Engineer: The target is a DUF3301 domain-containing protein from Gammaproteobacteria: MSDLLWLATLGTGLWYWWDTVRTQEIAREAGKRACRQAEVQFLDDSVERKRQWFRRNSLGRIQLCRLYFFEFTSDGSQRYQGRVVMFGQSAREVELDAYRIPDEEP

The starting binder is this nanobody, numbered sequentially: QVQLVESGGGLVQAGDSLRLSCAASGRNIIPPEMGWFRQAPGKERERVASINNFDDTTDYADSVKGRFTISRDNAKRTLYLQMNTLKPEDTAVYYCAARRADDSYYWGQGTQVTVSS

Folding the sequences together gives this model.
């Protein structure tokens, strides 16, 4: 019985690690694509996971969701923030913060 | 919030072409899918064309396939619908829509397209 519990724990951990690696790569590519399309520069070639949660989709299935943050620049001098929403391994939304001069309220 | 404003509608003759535009403003949210819907008087709103914002896959209703072309310009935040070889049955109010990650929609106000014979 304890061997089955250890195997289940290991299997869950390996799945979580693989899923985490896979989704971070997909989120990074989605952020880069959004920056290319908006003609801004994606910075540091990386995304940072800020939130992780579960949701139930319309079919009743539970999905692991993640929110990633990244940074970009429009002029090379100021850094702005963007975000990628991942549902499972699918990028569902990308948002770019306004990249105007800092005297503007968010 | 994201605001969608359609333009380019009007009255045209059968066989003519018309290009609809949908300008997005407000928060720069790139949703998974955008598209055009239409609603003729006395009928339910129907999907005309859609485009997936992450792989650029397009999908068209059978009634417009080969005549209509959906495209987008992300730098201008604008979605287009090129309507060629228009027919009187294409007469409807055309709506721009963006499908959010939670399957809710942003809708525009609509633009009237009328095709006379």
């Amino acid at each position: 019985m304890s061997d089955l519990l250890w195997l289940a724990t290991l299997g869950t951990g390996l799945w979580y690690w693989w899923d985490t690696v896979r989704t971070q790569e997909i989120a990074r590519e989605a952020g880069k694509r959004a920056c290319r399309q908006a003609e801004v520069q994606f910075l540091d070639d990386s995304v940072e996971r800020k939130r992780q949660w579960f949701r139930r989709n319309s079919l009743g299935r539970i999905q692991l969701c993640r929110l990633y943050f990244f940074e970009f620049t429009s002029d090379g001098s100021q850094r702005y923030q963007g975000r990628v929403v991942m549902f499972g391994q699918s990028a569902r939304e990308v948002e770019l913060d306004a990249y105007r001069i800092p005297d503007e309220e968010p | 919030q994201v605001q969608l404003v359609e333009s380019g509608g009007g009255l045209v003759q059968a066989g003519d072409s018309l290009r609809l535009s949908c300008a997005a403003s407000g928060r720069n949210i790139i949703p998974p899918e955008m598209g055009w819907f239409r609603q003729a008087p006395g009928k339910e709103r129907e999907r005309v064309a859609s485009i997936n914002n992450f792989d650029d896959t397009t999908d068209y209703a059978d009634s417009v396939k080969g005549r209509f072309t959906i495209s987008r310009d992300n730098a201008k935040r604008t979605l287009y619908l090129q309507m060629n070889t228009l027919k009187p049955e294409d007469t409807a109010v055309y709506y721009c829509a963006a499908r959010r990650a939670d399957d809710s929609y942003y809708w525009g106000q609509g633009t009237q397209v009328t095709v006379s014979s």

Analyst: The structures are all computed, as is every verdict on whether a mutation strengthens, weakens or maintains binding.

Engineer: The first trial is I29->T + A101->P, in the binder's CDR1 and CDR3. How does it fare?

Analyst: It ranks worse than the start. Neither design can be placed reliably on the target, so there are no contacts to explain the drop.

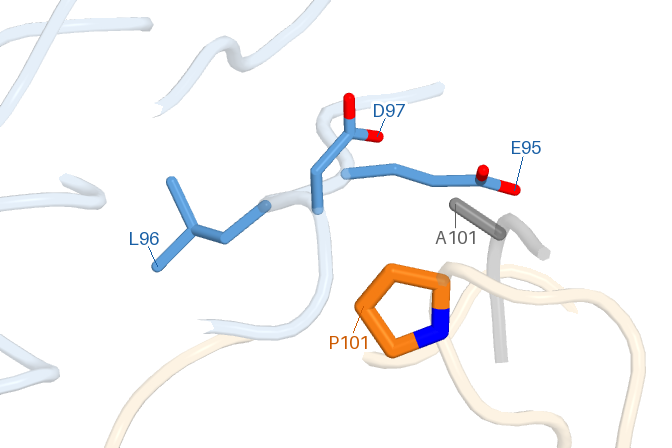
A101->P near target E95, L96 and D97, with the old binder overlaid on the new pose, the old side chain gray, the new orange and target residues blue. Here and below, any dashes link polar atoms that lie close in one sampled model; a bond that most other predictions lack is treated as absent in the text.

Engineer: What about R27->D + I29->P, both in CDR1?

Analyst: Worse again, so the start remains the running best. The pair reverses a charge and constrains the backbone, but with the pose still uncertain, the cause is unclear.

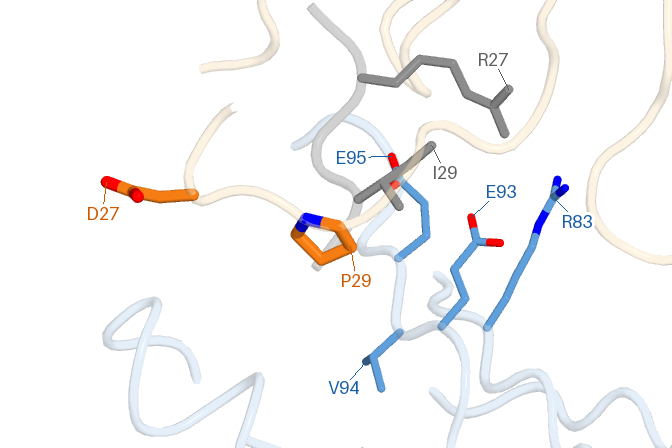
R27->D + I29->P beside target R83, E93, V94 and E95.

Engineer: And N28->I + M34->E in CDR1, together with A101->P?

Analyst: This ranks better and becomes the running best. A credible pose appears, with binder I28 making a backbone-to-backbone hydrogen bond to target L96 and resting against L96 and Y99. Binder P101 sits against target F87, R92 and E93, and its backbone hydrogen-bonds to R92. Binder E34 makes no lasting contact. Nonpolar side chains plausibly suit the leucine and aromatic rings here, though the three mutations share the credit.

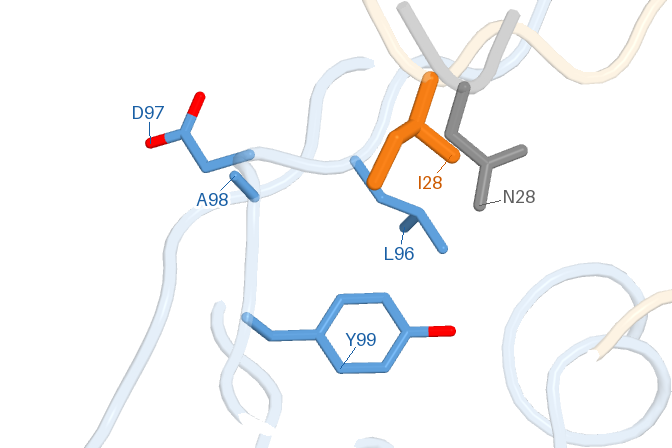
N28->I with target L96, D97, A98 and Y99.

Engineer: What does I29->T do alone on that design?

Analyst: It ranks far worse, and the pose becomes uncertain. Binder I29 lay against target E93 and E95, on a strand. Glutamates have nonpolar stems beneath their charged tips, and the smaller, more polar threonine probably covers them less well.

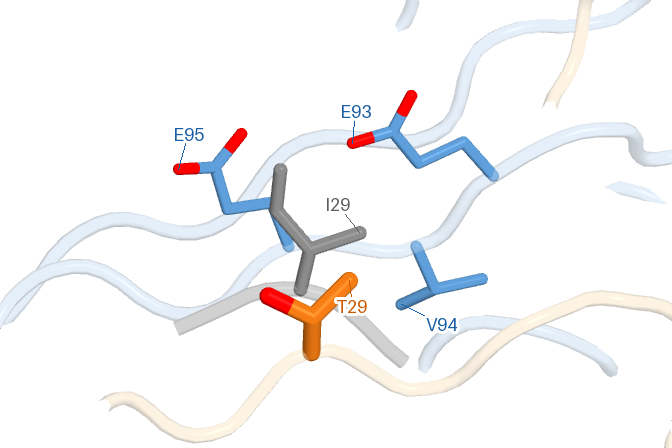
I29->T near target E93, V94 and E95.

Engineer: How about P31->F, further along CDR1?

Analyst: Far worse, with no dependable placement. Binder P31 had no persistent target contact, so lost contacts don't explain it. The proline may hold the loop in shape, or phenylalanine may be too bulky.

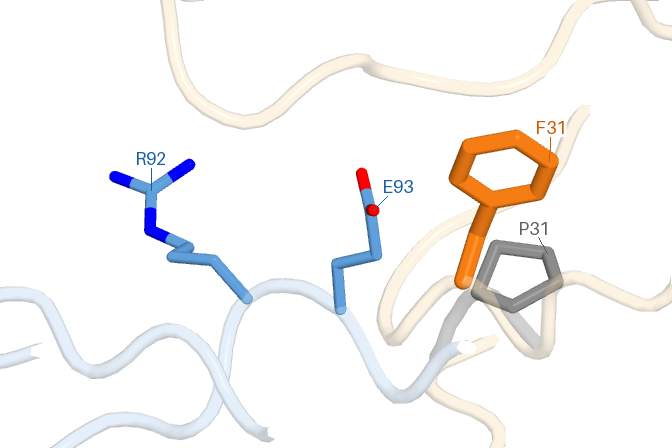
P31->F near target R92 and E93.

Engineer: Suppose CDR1 takes R27->Y + I29->W, and CDR2 takes F54->W?

Analyst: The design ranks far worse and has no clear pose. Binder R27 formed a salt bridge with target E95, though it also lay near the like-charged R83. Binder I29 covered target E93 and E95, while binder F54 grazed target R33 and A91. Either lost charge or the bulk of the new rings could be responsible.

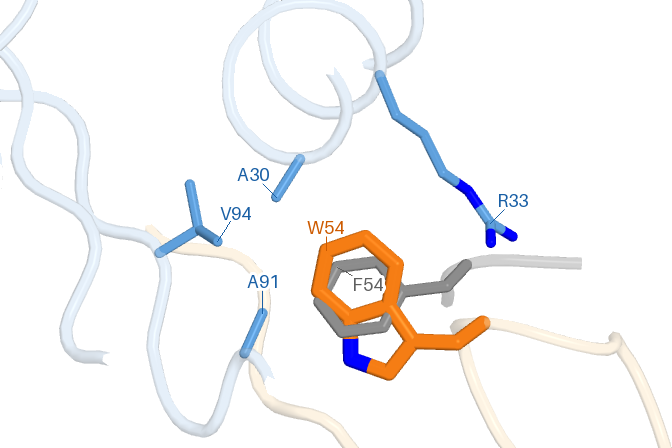
F54->W with target A30, R33, A91 and V94.

Engineer: What happens with I28->F + N53->F + F54->H?

Analyst: That too ranks far worse, and its placement is unreliable. Binder I28 had engaged target L96 and Y99. In CDR2, N53 only brushed target Q37, and F54 brushed target R33 and A91. Those light contacts say little about which mutation hurts.

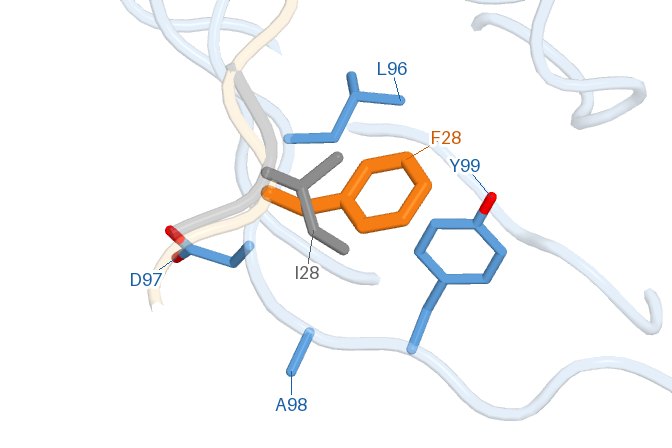
I28->F beside target L96, D97, A98 and Y99.

Engineer: And I29->N + F54->Y?

Analyst: Far worse, again without a trustworthy pose. Asparagine puts a polar group where binder I29 lay across target E93 and E95, echoing the threonine result. The hydroxyl added at binder position 54 may also contribute.

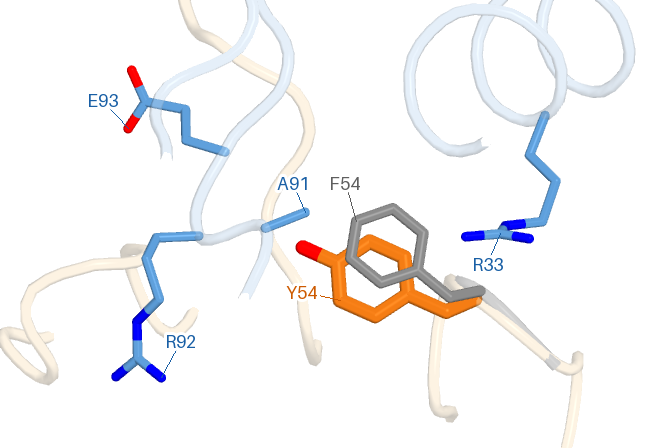
F54->Y overlaid on the earlier pose, with target R33, A91, R92 and E93.

Engineer: Where does N52->G + R99->L land, in CDR2 and CDR3?

Analyst: It ranks far better and is the new running best. Binder position 52 has no sustained contact before or after, and position 99 goes from none to a light touch on target R92. Meanwhile, binder F54 gains contact with target V94. Glycine may let CDR2 settle closer, and leucine removes a positive charge near a target arginine, but the two effects can't be separated.

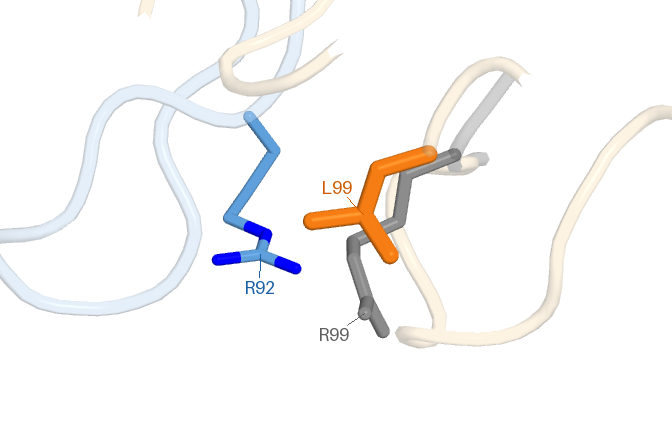
R99->L near target R92.

Engineer: What comes of R27->T + D55->T?

Analyst: A far worse ranking. Binder T27 still touches target E95 but cannot form arginine's salt bridge. In CDR2, T55 loses the faint contact D55 had with target R33. The salt bridge looks like the larger loss, though that is an inference.

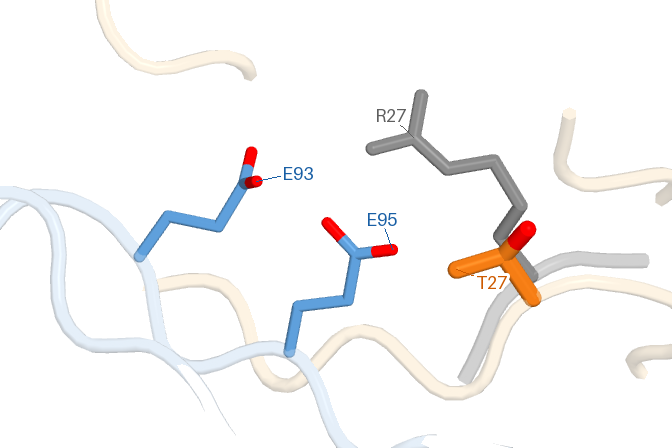
R27->T with target E93 and E95.

Engineer: How does I28->L + D55->N + D56->S compare?

Analyst: It ranks worse. Binder L28 keeps the backbone bond to target L96 and the contacts with L96 and Y99, and binder I30 gains contact with target V94. Neutralizing the CDR2 aspartates, however, removes both D56's salt bridge and D55's light contact with R33 on the target's helix. Less negative charge facing that arginine may explain the drop.

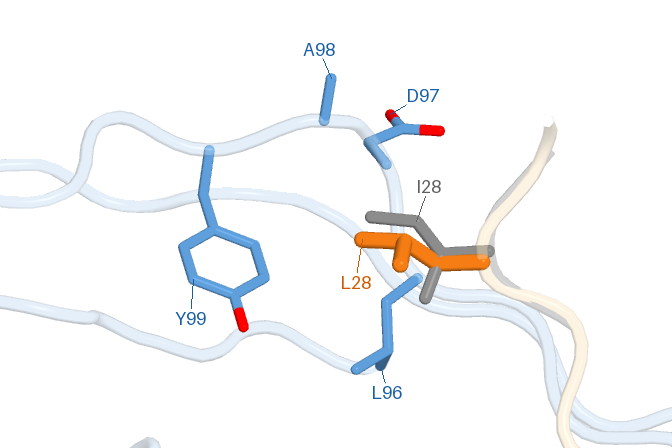
I28->L beside target L96, D97, A98 and Y99.

Engineer: What about P32->R by itself, in CDR1?

Analyst: It ranks better and takes over as the running best. Binder P32 simply rested against target R92. Arginine keeps that contact and adds a backbone-to-backbone hydrogen bond to it, while binder F54 gains contact with target E93. Proline lacks a backbone NH, so restoring one plausibly improves pairing with the target strand, despite bringing positive charges together.

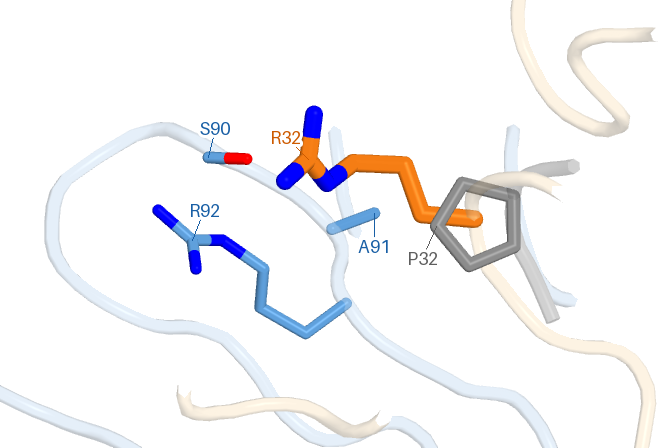
P32->R with target S90, A91 and R92.

Engineer: Then what of I28->P + R32->K + P101->A?

Analyst: They rank far worse. Binder P28 keeps the backbone bond and contact with target L96 but loses Y99. Binder A101 loses target V85, though it gains a backbone hydrogen bond to E93. Binder K32 preserves the interactions with target R92 and adds a hydrogen bond to S90. The added bonds apparently don't make up for thinner nonpolar contact.

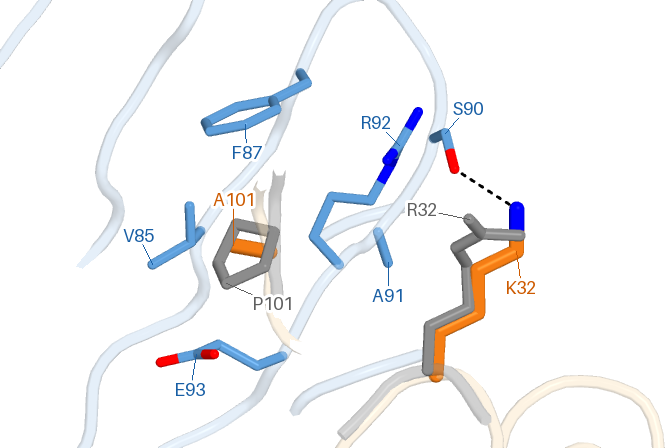
R32->K + P101->A with target V85, F87, S90, A91, R92 and E93.

Engineer: How about D56->G in CDR2 with D103->E in CDR3?

Analyst: It ranks about the same, so the running best stays. Binder E103 maintains the salt bridge with target R92. Binder G56 gives up the one with target R33 and only skims it, while binder R32 gains a hydrogen bond to target S90. The R33 salt bridge seems dispensable here, unless the other changes offset its loss.

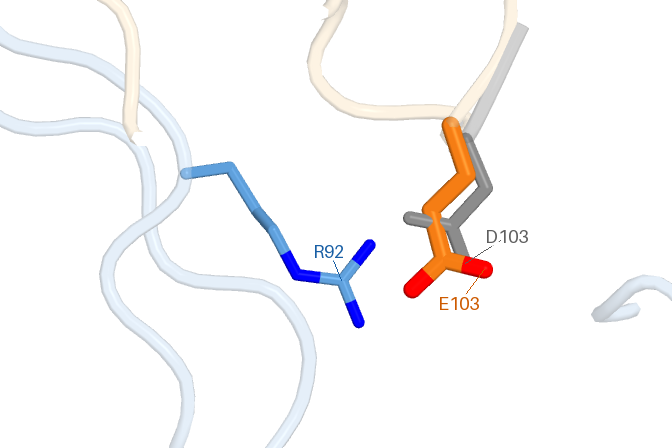
D103->E beside target R92.

Engineer: And D56->S + P101->G + D103->P?

Analyst: Far worse. Binder S56 trades the salt bridge with target R33 for a hydrogen bond, but CDR3 changes more. G101 merely grazes target R92, where proline also met V85, F87 and E93, and P103 loses the salt bridge with R92. Binder P103 now brushes target S58 and binder D102 hydrogen-bonds to it, while binder R27 nears the like-charged target R83. Losing CDR3's hold on the strands is the likely cost.

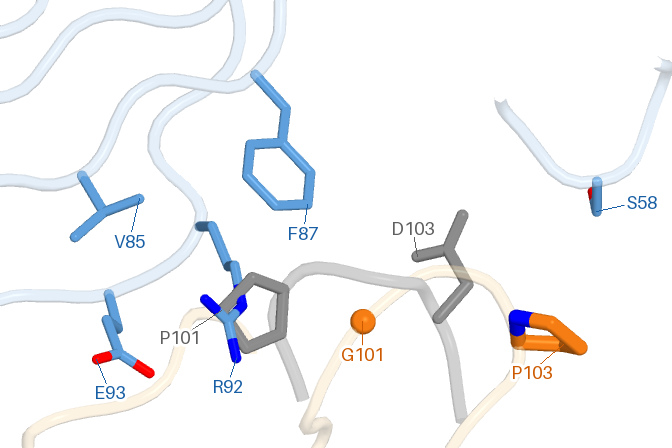
P101->G + D103->P with target S58, V85, F87, R92 and E93.

Engineer: What does I28->F do on its own?

Analyst: The ranking is essentially unchanged, and the mutation isn't kept. Binder F28 retains the backbone bond to target L96 and the contacts with L96 and Y99, and also reaches A38. Binder N53 gains a backbone hydrogen bond to target Q37. The ring fits without a net benefit, which suggests that the CDR2 mutations hurt in its earlier trial, although that was on a different background.

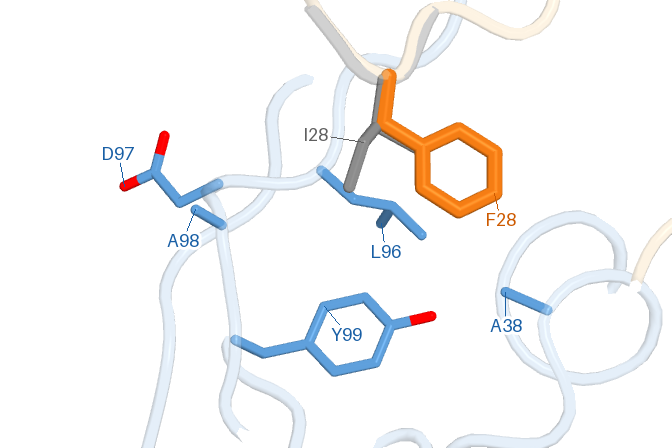
I28->F with target A38, L96, D97, A98 and Y99.

Engineer: What about R27->H + I28->K?

Analyst: That pair ranks far worse. Binder H27 touches and hydrogen-bonds to target E95, but the salt bridge is gone. Binder K28 keeps isoleucine's contacts while bringing a charge beside target L96 and Y99. Either could hurt, as histidine is mostly neutral and lysine is costly to bury.

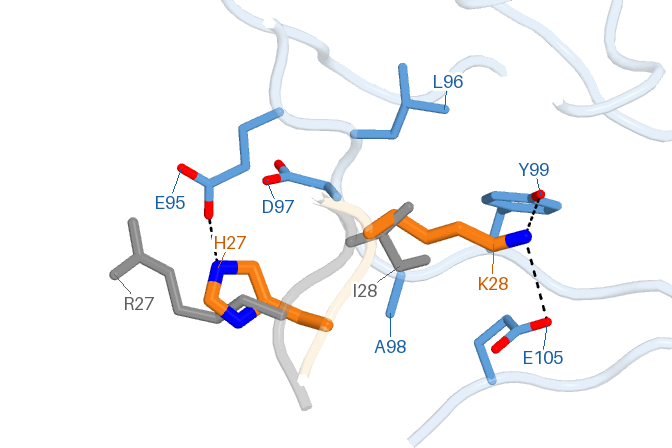
R27->H + I28->K near target E95, L96, D97, A98, Y99 and E105.

Engineer: How does I30->L + P101->H fare?

Analyst: Far worse, with no reliable pose. Binder I30 sat against A34 on the target's helix and made a backbone-to-backbone hydrogen bond with V94. Leucine branches differently and favors strand geometry less. Histidine may also fit poorly where binder P101 nestled against target V85 and F87.

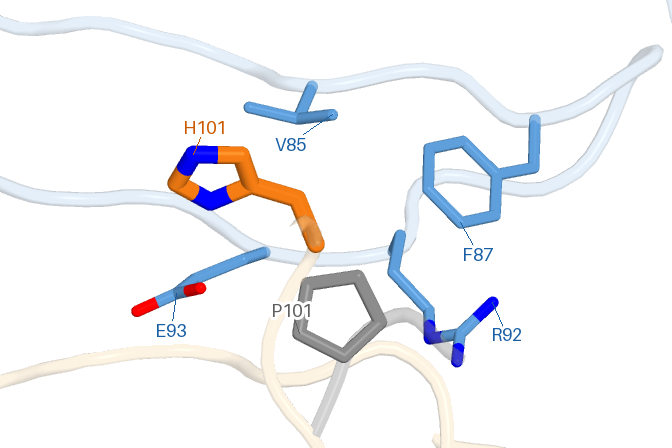
P101->H beside target V85, F87, R92 and E93.

Engineer: And I28->H + I29->K + P101->F?

Analyst: It ranks far worse, and the pose is again uncertain. Both CDR1 isoleucines, which covered target E93, E95, L96 and Y99, become polar, and a large ring replaces CDR3's compact proline. Lysine might seem a match for the glutamates, but any attraction fails to rescue this combination.

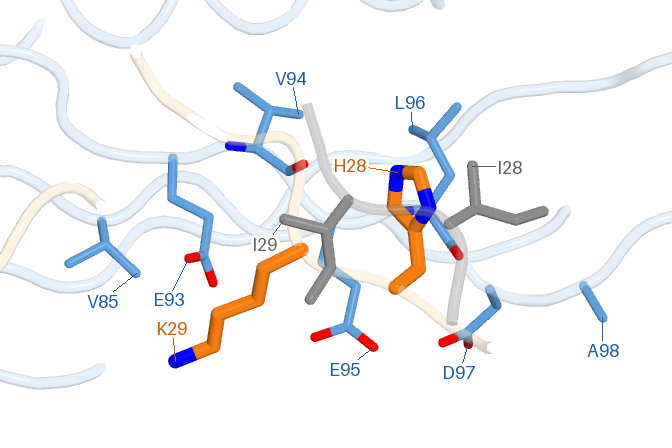
I28->H + I29->K overlaid on the earlier pose, with target V85 and E93 through A98.

Engineer: Which design is best overall?

Analyst: The one carrying N28->I + P32->R + M34->E + N52->G + R99->L + A101->P. It ranks far better than the start and has a confidently predicted interface. Its sequence is: QVQLVESGGGLVQAGDSLRLSCAASGRIIIPREEGWFRQAPGKERERVASIGNFDDTTDYADSVKGRFTISRDNAKRTLYLQMNTLKPEDTAVYYCAALRPDDSYYWGQGTQVTVSS

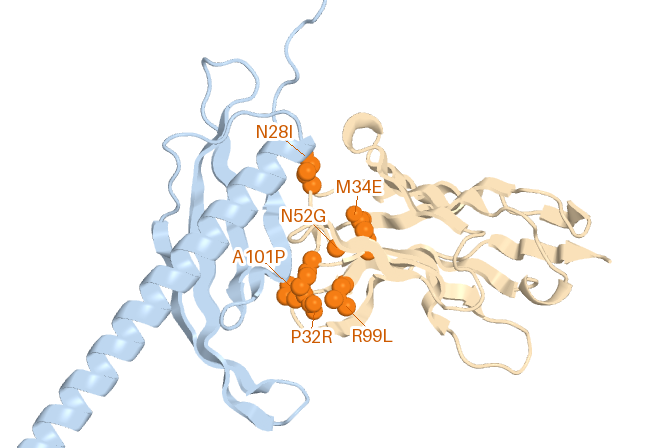
The final complex, with the target pale blue, the binder pale orange and side chains that differ from the start as orange spheres.

Engineer: So what does this target want from a binder?

Analyst: The predictions favor a CDR1 that pairs with the target's strand, using backbone hydrogen bonds from binder positions 28, 30 and 32 to target L96, V94 and R92. Position 28 suits a sizable nonpolar side chain, isoleucine or phenylalanine, against target L96 and Y99. Isoleucine at 29 covers target E93 and E95, and isoleucine at 30 meets target A34. Proline is preferred at 31, and arginine over proline at 32.

Around that core, they favor binder R27 facing target E95, an acidic residue at 103 facing target R92, and a compact P101 against target V85 and F87. Binder F54 lies against target A30, A91, E93 and V94, and the pairing of binder G52 and L99 appears to help it settle. The salt bridge from binder D56 to target R33 looks less essential.

The clearest things to avoid are threonine at binder position 29 and phenylalanine at 31. Other polar residues at 28 or 29, losing R27, and replacing I30, F54 or P101 also look unfavorable for predicted binding, though that evidence comes only from combined mutations.